# Mutating a nanobody against a bacterial pimeloyl-ACP methyl ester carboxylesterase

The starting design is a 120-residue nanobody that meets this bacterial carboxylesterase mainly through CDR3.

Target sequence: MADRAAVVMLHGIGADARLWQPQAGSFAARGYRPVPLDFPGYGARPPVEAMDFEGLAADVEAAIAERGLERVVLLGHSMGGMVAQTLLRRRPDAYAAAILCATSPAFGNPSGEFQQKFVAARLKPLDEGRSMADMAEENFSHLTGPAGAGTPWRGHAIAVLGSTPSPTFRAAVRCLVTFDERASLGAIRVPVLCLAGEVDTNAPAPVMERMAGKIPGAEYRCMAGVGHLPNIEAPEAFDTIVLDFLDRHLPRNDTNERTA

Starting nanobody: QVQLQESGGGLVQAGGSLRLSCAASGSIDGYDIMGWYRQAPGKQRELVAAITNGGSTVYANSVKGRFTISRDNAANTVYLQMNSLKPEDTAVYYCNVDRFYHYPDLEDYWGQGTQVTVSS

Predicted complex (target, then binder):
Amino acid sequence: MADRAAVVMLHGIGADARLWQPQAGSFAARGYRPVPLDFPGYGARPPVEAMDFEGLAADVEAAIAERGLERVVLLGHSMGGMVAQTLLRRRPDAYAAAILCATSPAFGNPSGEFQQKFVAARLKPLDEGRSMADMAEENFSHLTGPAGAGTPWRGHAIAVLGSTPSPTFRAAVRCLVTFDERASLGAIRVPVLCLAGEVDTNAPAPVMERMAGKIPGAEYRCMAGVGHLPNIEAPEAFDTIVLDFLDRHLPRNDTNERTA
Amino acid sequence: QVQLQESGGGLVQAGGSLRLSCAASGSIDGYDIMGWYRQAPGKQRELVAAITNGGSTVYANSVKGRFTISRDNAANTVYLQMNSLKPEDTAVYYCNVDRFYHYPDLEDYWGQGTQVTVSS
């Protein structure tokens, strides 16, 4: 059976491809091929000491080409949403659609006091000898909202969050604060959904809504009581919102697509 | 707090040129993206051109090669040179400053708009 599209799934700063596990069955059942990717330094890939958004985007483009994927949807979470924006700037009409989840169009002035404090705060526990595994449960608690309290994916998410190598996390934090694609948002030419968690303190909903306002024709959705991990905290609601968006914008196998 | 004042709009024949200016007042401590958007009657507002603090530019395909954005950081002013104007370019043109000092400080400033009318 032919897939309606391949959904390339891009993880955030402290995760890897496994964080998309809740979506694998539901996306496949709707005729979409889930393609969760590990960025360099994550999952089974060797740890890295440095990264930048052009390199991350090029790695995704190479993965798409290597797998022969033709109709591609980008689904990016947090840092993965920033990589998706970079991909869209590089090729603003090449993808079938994009979902930008719990992300931001920029971190502001790269040399500013905020960026320096952000980096220092994230690296300090590692400098003091804590591992990502040591912090995983605490990080999950800080990242999630009330809607996620009963998620069956808590243990899975904690395991994934704890698995990021310390050198990779350091490189990713330094990469993150260099991000700025605000100028290119208006040139995006594919359907976009901007999906926010209402109580997300890492990627606040007002930032997501403003980003949607800069992207031509973009849709904006905000999930009540959800924090920074929408696909984990409320997987059924997340799947409904994303899959309904894709169904509206992607042609089905010819039963409902008739020539105009 | 940033206030934007646009100028340079008007009526012009197809094939003609106009130059829009937008002066920004107030504090300029931010890492600003400056740009021009336009809105034709019954259409959504769309990007025309944007320019980063470092001078990198983005253009809508419909204006590429005909319009040029520039900025004078000392004068706190952004310009849009519009050449080879077409009736399709008729719209209200808005100046925009996207100021983002730090996450999540969100400041997005818009001018009042200036009408550009291109007669056939």
């Amino acid at each position: 059976m032919a897939d309606r599209a391949a959904v390339v799934m891009l993880h955030g700063i402290g995760a890897d491809a496994r964080l998309w596990q809740p979506q694998a069955g539901s996306f496949a059942a709707r005729g979409y091929r889930p393609v969760p990717l590990d960025f360099p330094g994550y999952g089974a890939r060797p740890p890295v000491e440095a990264m930048d958004f052009e390199g991350l985007a090029a790695d995704v483009e190479a993965a798409i080409a290597e797998r022969g994927l033709e109709r591609v949807v980008l689904l990016g979470h947090s840092m993965g949403g920033m990589v998706a924006q970079t991909l869209l700037r590089r090729r603003p009409d090449a993808y079938a659609a994009a979902i930008l989840c719990a992300t931001s169009p920029a971190f502001g002035n790269p040399s500013g006091e905020f960026q320096q404090k952000f980096v220092a705060a994230r690296l300090k526990p590692l400098d003091e000898g804590r591992s990502m595994a040591d912090m995983a449960e605490e990080n999950f608690s800080h990242l999630t909202g009330p809607a996620g309290a009963g998620t069956p994916w808590r243990g899975h998410a904690i395991a994934v969050l704890g698995s990021t190598p310390s050198p990779t996390f350091r490189a990713a934090v330094r990469c993150l604060v260099t991000f700025d694609e605000r100028a290119s948002l208006g040139a995006i030419r594919v359907p976009v959904l901007c999906l926010a968690g209402e109580v997300d303190t890492n990627a606040p909903a007002p930032v997501m809504e403003r980003m949607a306002g800069k992207i031509p024709g973009a849709e904006y959705r905000c999930m009540a009581g959800v924090g920074h991990l929408p696909n984990i905290e409320a997987p059924e609601a997340f799947d409904t919102i994303v899959l309904d968006f894709l169904d509206r914008h992607l042609p089905r196998n010819d039963t409902n697509e008739r020539t105009a | 707090q940033v206030q934007l004042q646009e100028s340079g709009g008007g009526l012009v024949q197809a094939g003609g040129s106009l130059r829009l200016s937008c002066a920004a007042s107030g504090s300029i401590d931010g890492y600003d993206i400056m740009g021009w958007y336009r809105q034709a009657p019954g259409k959504q507002r769309e990007l025309v051109a944007a320019i980063t603090n470092g001078g990198s530019t983005v253009y809508a395909n419909s204006v590429k090669g005909r319009f040029t954005i520039s900025r004078d950081n000392a004068a706190n002013t952004v310009y849009l040179q519009m050449n080879s104007l077409k009736p399709e370019d008729t719209a209200v043109y808005y100046c925009n400053v996207d100021r983002f000092y730090h996450y999540p400080d969100l400041e997005d400033y818009w001018g009042q708009g200036t009408q550009v009318t291109v007669s056939s």

Numbering is sequential along each chain rather than following an antibody scheme. All structures and binding effects here come from prediction, not laboratory measurement.

In CDR3, Phe100, His102 and Tyr103 cover a patch around target Phe107 and Phe114, while Asp98 and Asp108 form salt bridges in a basic region comprising target Arg182, Arg210 and Lys214. Ile33 in CDR1 and Ala50 and Val58 in CDR2 rest against the target helix carrying Ala183. Each mutant is compared with the reference, meaning the best design so far.

## Y31N/F100Q/P104Y

Y31N/F100Q/P104Y is predicted to improve binding and becomes the reference. Gln100 gives up phenylalanine's packing on target Phe107 and Gly108 but hydrogen-bonds to the backbone of target Ala106, plausibly a good use of an amide beside a loop. Asn31 loses target Pro110, while Tyr104 retains target Pro204. Tyr101 gains a backbone hydrogen bond to target Gln115, and Tyr103 reaches target Phe118. No single mutation can take the credit.

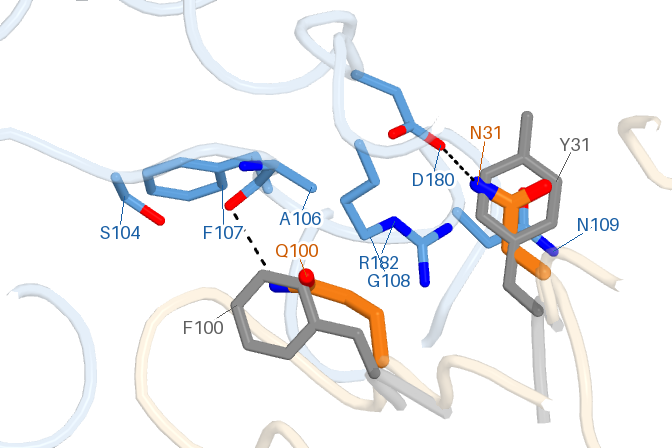
F100Q and Y31N near target Ala106, Asn109 and Arg182, with old side chains gray, new ones orange and target residues blue. The close-ups each come from a single predicted structure, whose polar contacts are dashed; some don't hold up in repeat predictions, and the text doesn't count them.

## I33Y/Y104R/E107G

I33Y/Y104R/E107G is predicted to bind far worse, and no reliable complex emerges. Ile33 sits against target Arg182 and Ala183, where tyrosine may be too bulky. Arg104 also brings positive charge toward a basic surface, and Gly107 may loosen a backbone that hydrogen-bonded to target Arg210.

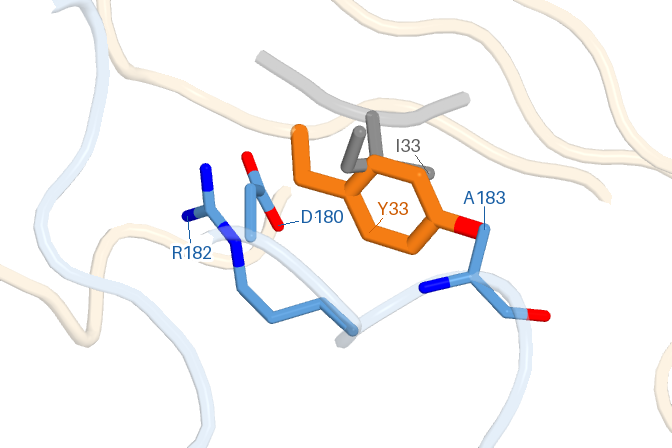
I33Y beside target Asp180, Arg182 and Ala183.

## D98Y/Y103M/L106Y

D98Y/Y103M/L106Y is computed to be strongly unfavorable. Tyr98 replaces salt bridges with packing, perhaps crowding the basic side chains. Met103 keeps target Phe107 but loses target Phe114, Phe118, Asn202 and Pro204. Tyr106 touches target Val207 and Arg210, just as leucine did.

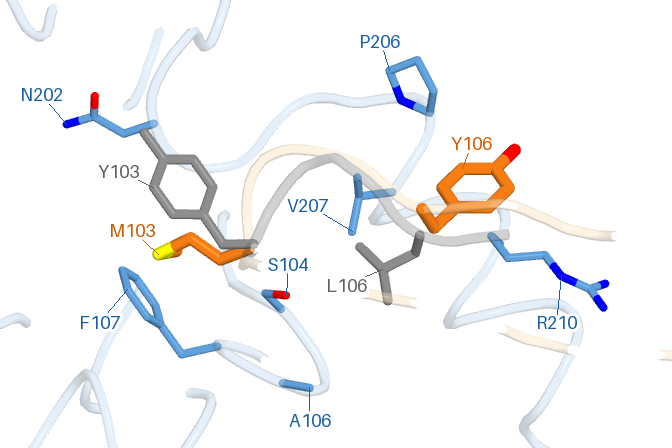
Y103M and L106Y with target Phe107, Val207 and Arg210.

## I33F/Y104L

I33F/Y104L is a much poorer predicted binder, with no dependable pose. Another ring at position 33 suggests limited room beside target Ala183, but replacing Tyr104 against target Pro204 could matter as much.

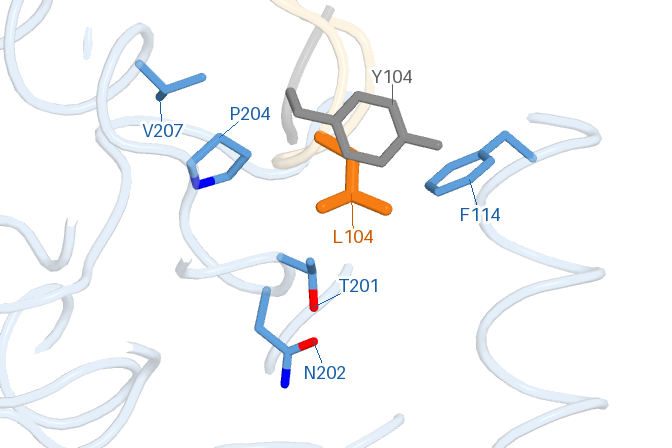
Y104L near target Phe114, Asn202 and Pro204.

## D98T

D98T alone is predicted to bind better and is carried forward. Aspartate formed salt bridges with target Arg182, Arg210 and Lys214. Threonine keeps the backbone hydrogen bond to that Arg182, packs against it and Lys214, and hydrogen-bonds to the lysine.

Framework Tyr37 now also bonds to target Lys214, and Tyr103 gains a backbone hydrogen bond to target Ser104, although Asp108 loses its salt bridge to target Arg210. A small neutral side chain may fit here without the cost of stripping water from a carboxylate.

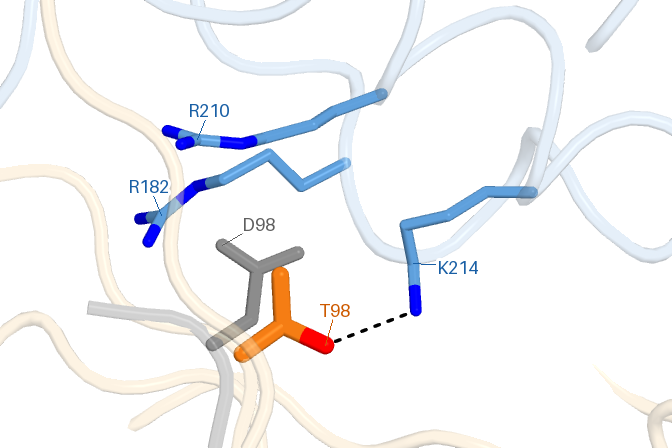
D98T among target Arg182, Arg210 and Lys214.

## Y103F

Y103F is predicted to impair binding. The ring still meets target Phe107, Phe114, Phe118 and Asn202, but the Pro204 contact and the backbone hydrogen bond to target Ser104 disappear. Since that bond involves the main chain, removing the hydroxyl probably acts by shifting how the loop sits.

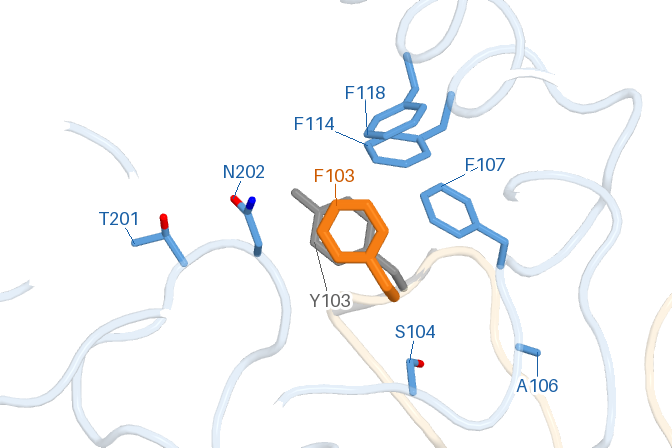
Y103F with target Ser104, Phe107, Phe114 and Phe118.

## H102N/Y103P/D108T

Predicted binding is far worse for H102N/Y103P/D108T, whose placement is uncertain. It removes the histidine lying on target Phe114, the neighboring tyrosine ring and the carboxylate paired with target Lys214. Their separate effects are unresolved.

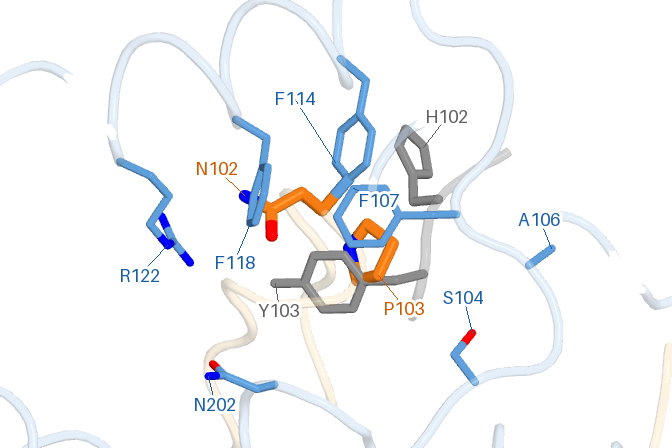
Y103P and H102N near target Phe107, Phe114 and Phe118.

## T52Y/Q100E/H102I

T52Y/Q100E/H102I is computed to be very unfavorable and yields no convincing complex. Thr52 in CDR2 only grazed target Ala183. Gln100 hydrogen-bonded to target Ser104 and the Ala106 backbone, and glutamate lacks its donor group. Ile102 also removes the ring against target Phe114.

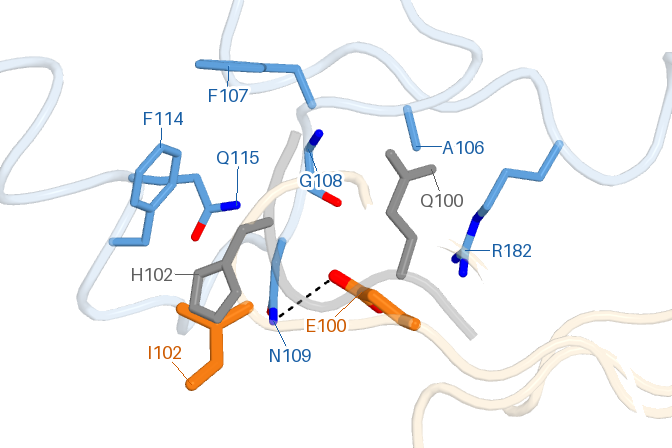
Q100E and H102I near target Ala106, Phe114 and Arg182.

## N31D/I33T/N96S

N31D/I33T/N96S is predicted to bind much worse. Yet Asp31 adds a hydrogen bond to the backbone of target Asn109, Ser96 adds one to target Lys214, and Thr33 keeps isoleucine's partners. These contacts do not explain the drop, though a hydroxyl may be poorly suited to packing against target Ala183.

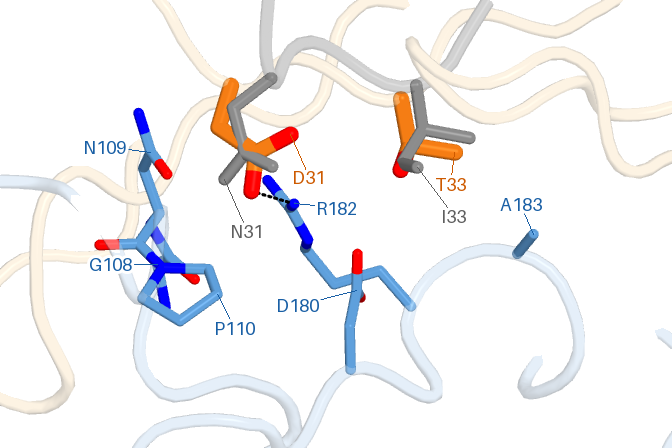
N31D and I33T with target Asn109, Arg182 and Ala183.

## I33G/Y104G/L106S

I33G/Y104G/L106S is a far poorer predicted binder and cannot be placed with confidence. It strips away side chains that covered target Ala183, Phe114, Pro204 and Arg210. The glycines probably add flexibility as well.

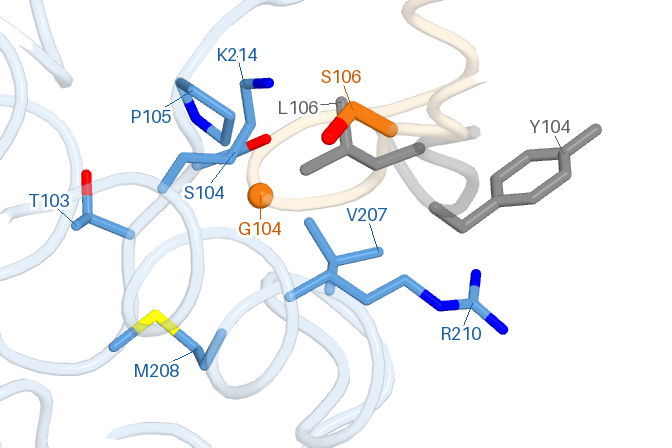
L106S and Y104G laid onto the reference pose, near target Pro105, Val207 and Arg210.

## T98Q/Y103M/Y104I

T98Q/Y103M/Y104I is predicted to impair binding severely. The longer Gln98 loses threonine's hydrogen bond to target Lys214. Met103 reaches target Met82 and Ala203 but leaves Phe114 and Phe118, and Ile104 loses target Phe114 too. Uncovering that ring may contribute.

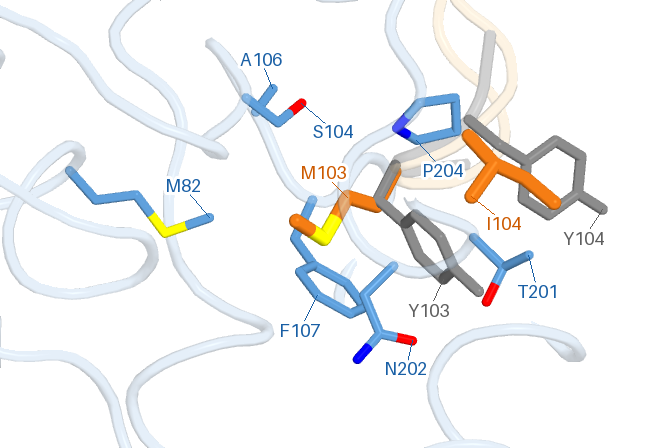
Y103M and Y104I with target Met82, Phe107 and Pro204.

## H102M/Y103M

H102M/Y103M is computed to be unfavorable. Met102 preserves contact with target Phe114, but both Met103 and the unchanged Tyr104 lose it. Flexible methionines may hold the loop against this patch less well.

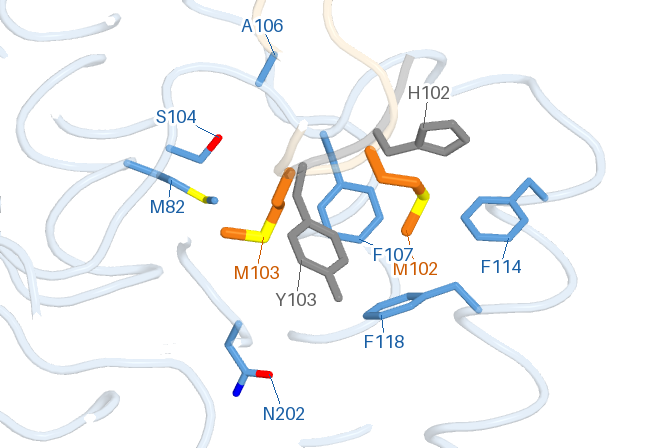
Y103M and H102M near target Phe107, Phe114 and Phe118.

## H102F/Y104A

Binding is predicted to be far worse with H102F/Y104A. Phe102 still lies on target Phe114, whereas Ala104 touches only target Pro204. The missing tyrosine ring is a plausible cause, although phenylalanine may be an imperfect substitute for histidine.

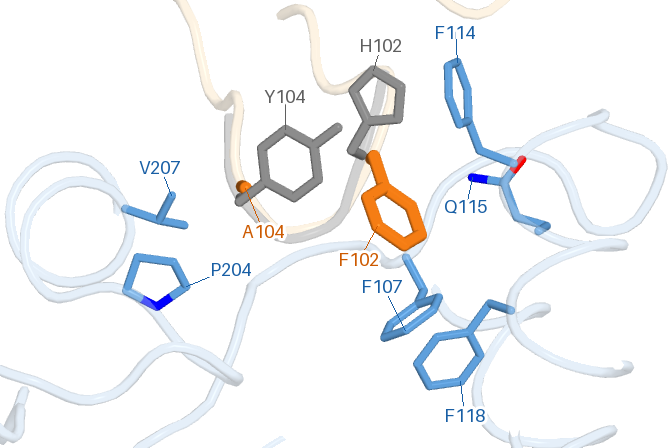
H102F and Y104A near target Phe114 and Pro204.

## Y103G/D108N

Y103G/D108N is a much poorer predicted binder, without a trustworthy pose. Glycine offers no side chain to target Phe107 and frees the backbone, while asparagine cannot form Asp108's salt bridge to target Lys214.

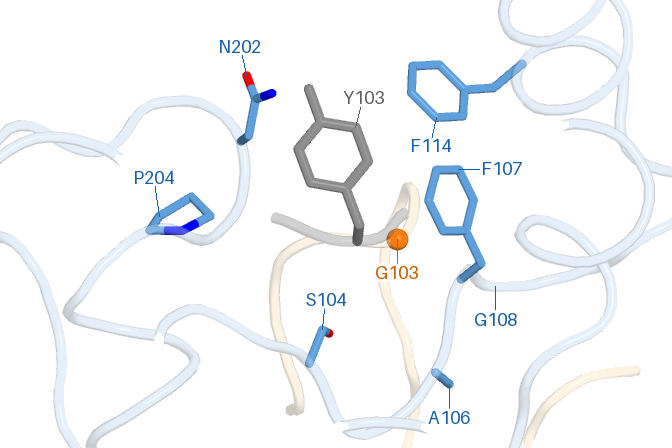
Y103G laid onto the reference pose, near target Phe107, Phe114 and Asn202.

## I33V/Y103P

I33V/Y103P is computed to be favorable and becomes the reference. Val33 keeps target Arg182 and Ala183 with a smaller hydrophobic side chain. Pro103 touches only target Phe107 and Phe114, but Tyr104 picks up target Asn202 and Asn96 hydrogen-bonds to target Lys214.

Proline may compensate for lost contacts by restraining the loop, though the two mutations are not tested separately. Its presence here suggests that the poor showing of H102N/Y103P/D108T owes something to the accompanying changes.

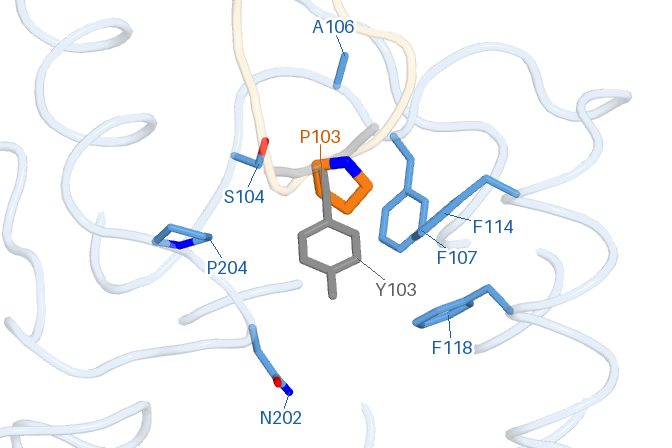
Y103P with target Phe107, Phe114 and Phe118.

## R99Y/P103I

R99Y/P103I is predicted to bind far worse. Tyr99, like arginine, only brushes target Arg182. Ile103 keeps proline's partners and adds target Ser104, and Asn31 gains contacts too. The contacts give no clear explanation, so a change in loop shape or rigidity is only a guess.

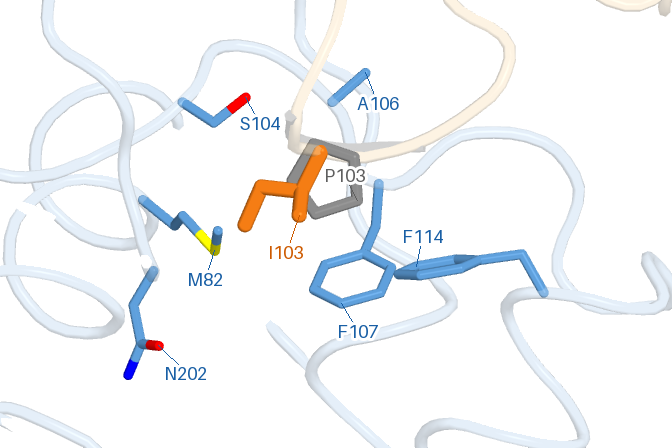
P103I near target Ser104, Phe107 and Phe114.

## V33A/N96D/Y101V

V33A/N96D/Y101V is a poorer predicted binder. Ala33 loses valine's packing and scarcely reaches target Arg182, which may outweigh the new salt bridge between Asp96 and target Lys214. Val101 retains the backbone hydrogen bond to target Gln115.

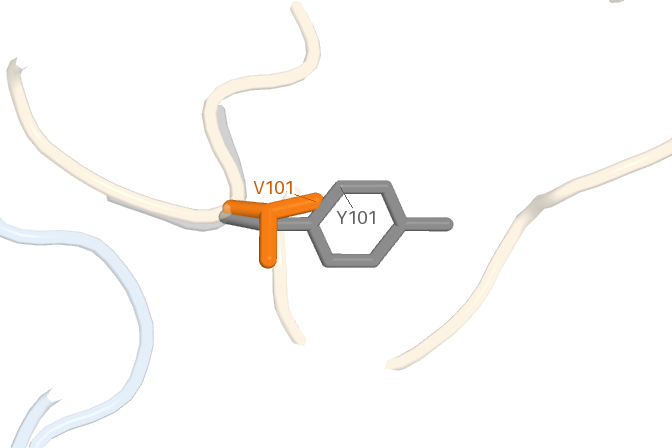
Y101V, with no target residue close enough to be drawn.

## The best design and what the target favors

The best design carries Y31N/I33V/D98T/F100Q/Y103P/P104Y. It is predicted to bind far better than the starting nanobody, with a confidently modelled interface.

Final nanobody: QVQLQESGGGLVQAGGSLRLSCAASGSIDGNDVMGWYRQAPGKQRELVAAITNGGSTVYANSVKGRFTISRDNAANTVYLQMNSLKPEDTAVYYCNVTRQYHPYDLEDYWGQGTQVTVSS

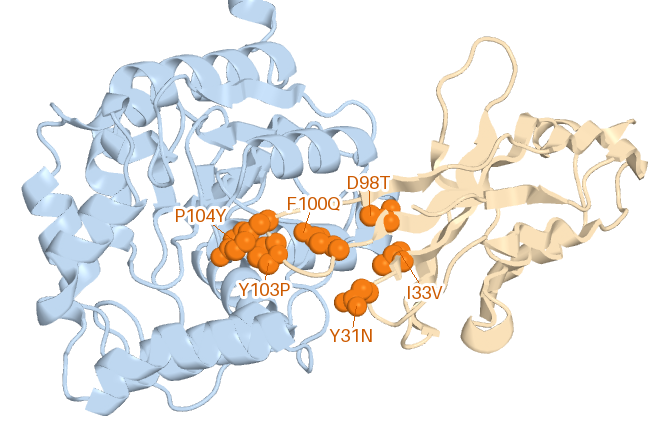
The final complex, with the target pale blue, the nanobody pale orange and side chains that differ from the start as orange spheres.

The predictions favor a compact hydrophobic residue at nanobody position 33, valine or isoleucine, against target Arg182 and Ala183. Along the basic region they favor small, neutral Thr98 over aspartate, with Tyr37, Asn96 and Asp108 also engaging target Lys214, and Leu106 covering target Val207 and Arg210.

Gln100 supplies hydrogen bonds to the target loop around Ser104 and Ala106. His102, Pro103 and Tyr104 surround target Phe114 and extend to target Phe107 and Pro204. Position 103 accommodates tyrosine or, alongside Val33, proline.

The predictions argue against aromatic, polar or tiny residues at 33, long or bulky ones at 98, and phenylalanine, methionine, isoleucine or glycine at 103. They also discourage replacing His102, Tyr104 or Asp108. Only D98T and Y103F are isolated, so the other preferences are inferred from combinations, and added contacts alone are an unreliable guide to predicted binding.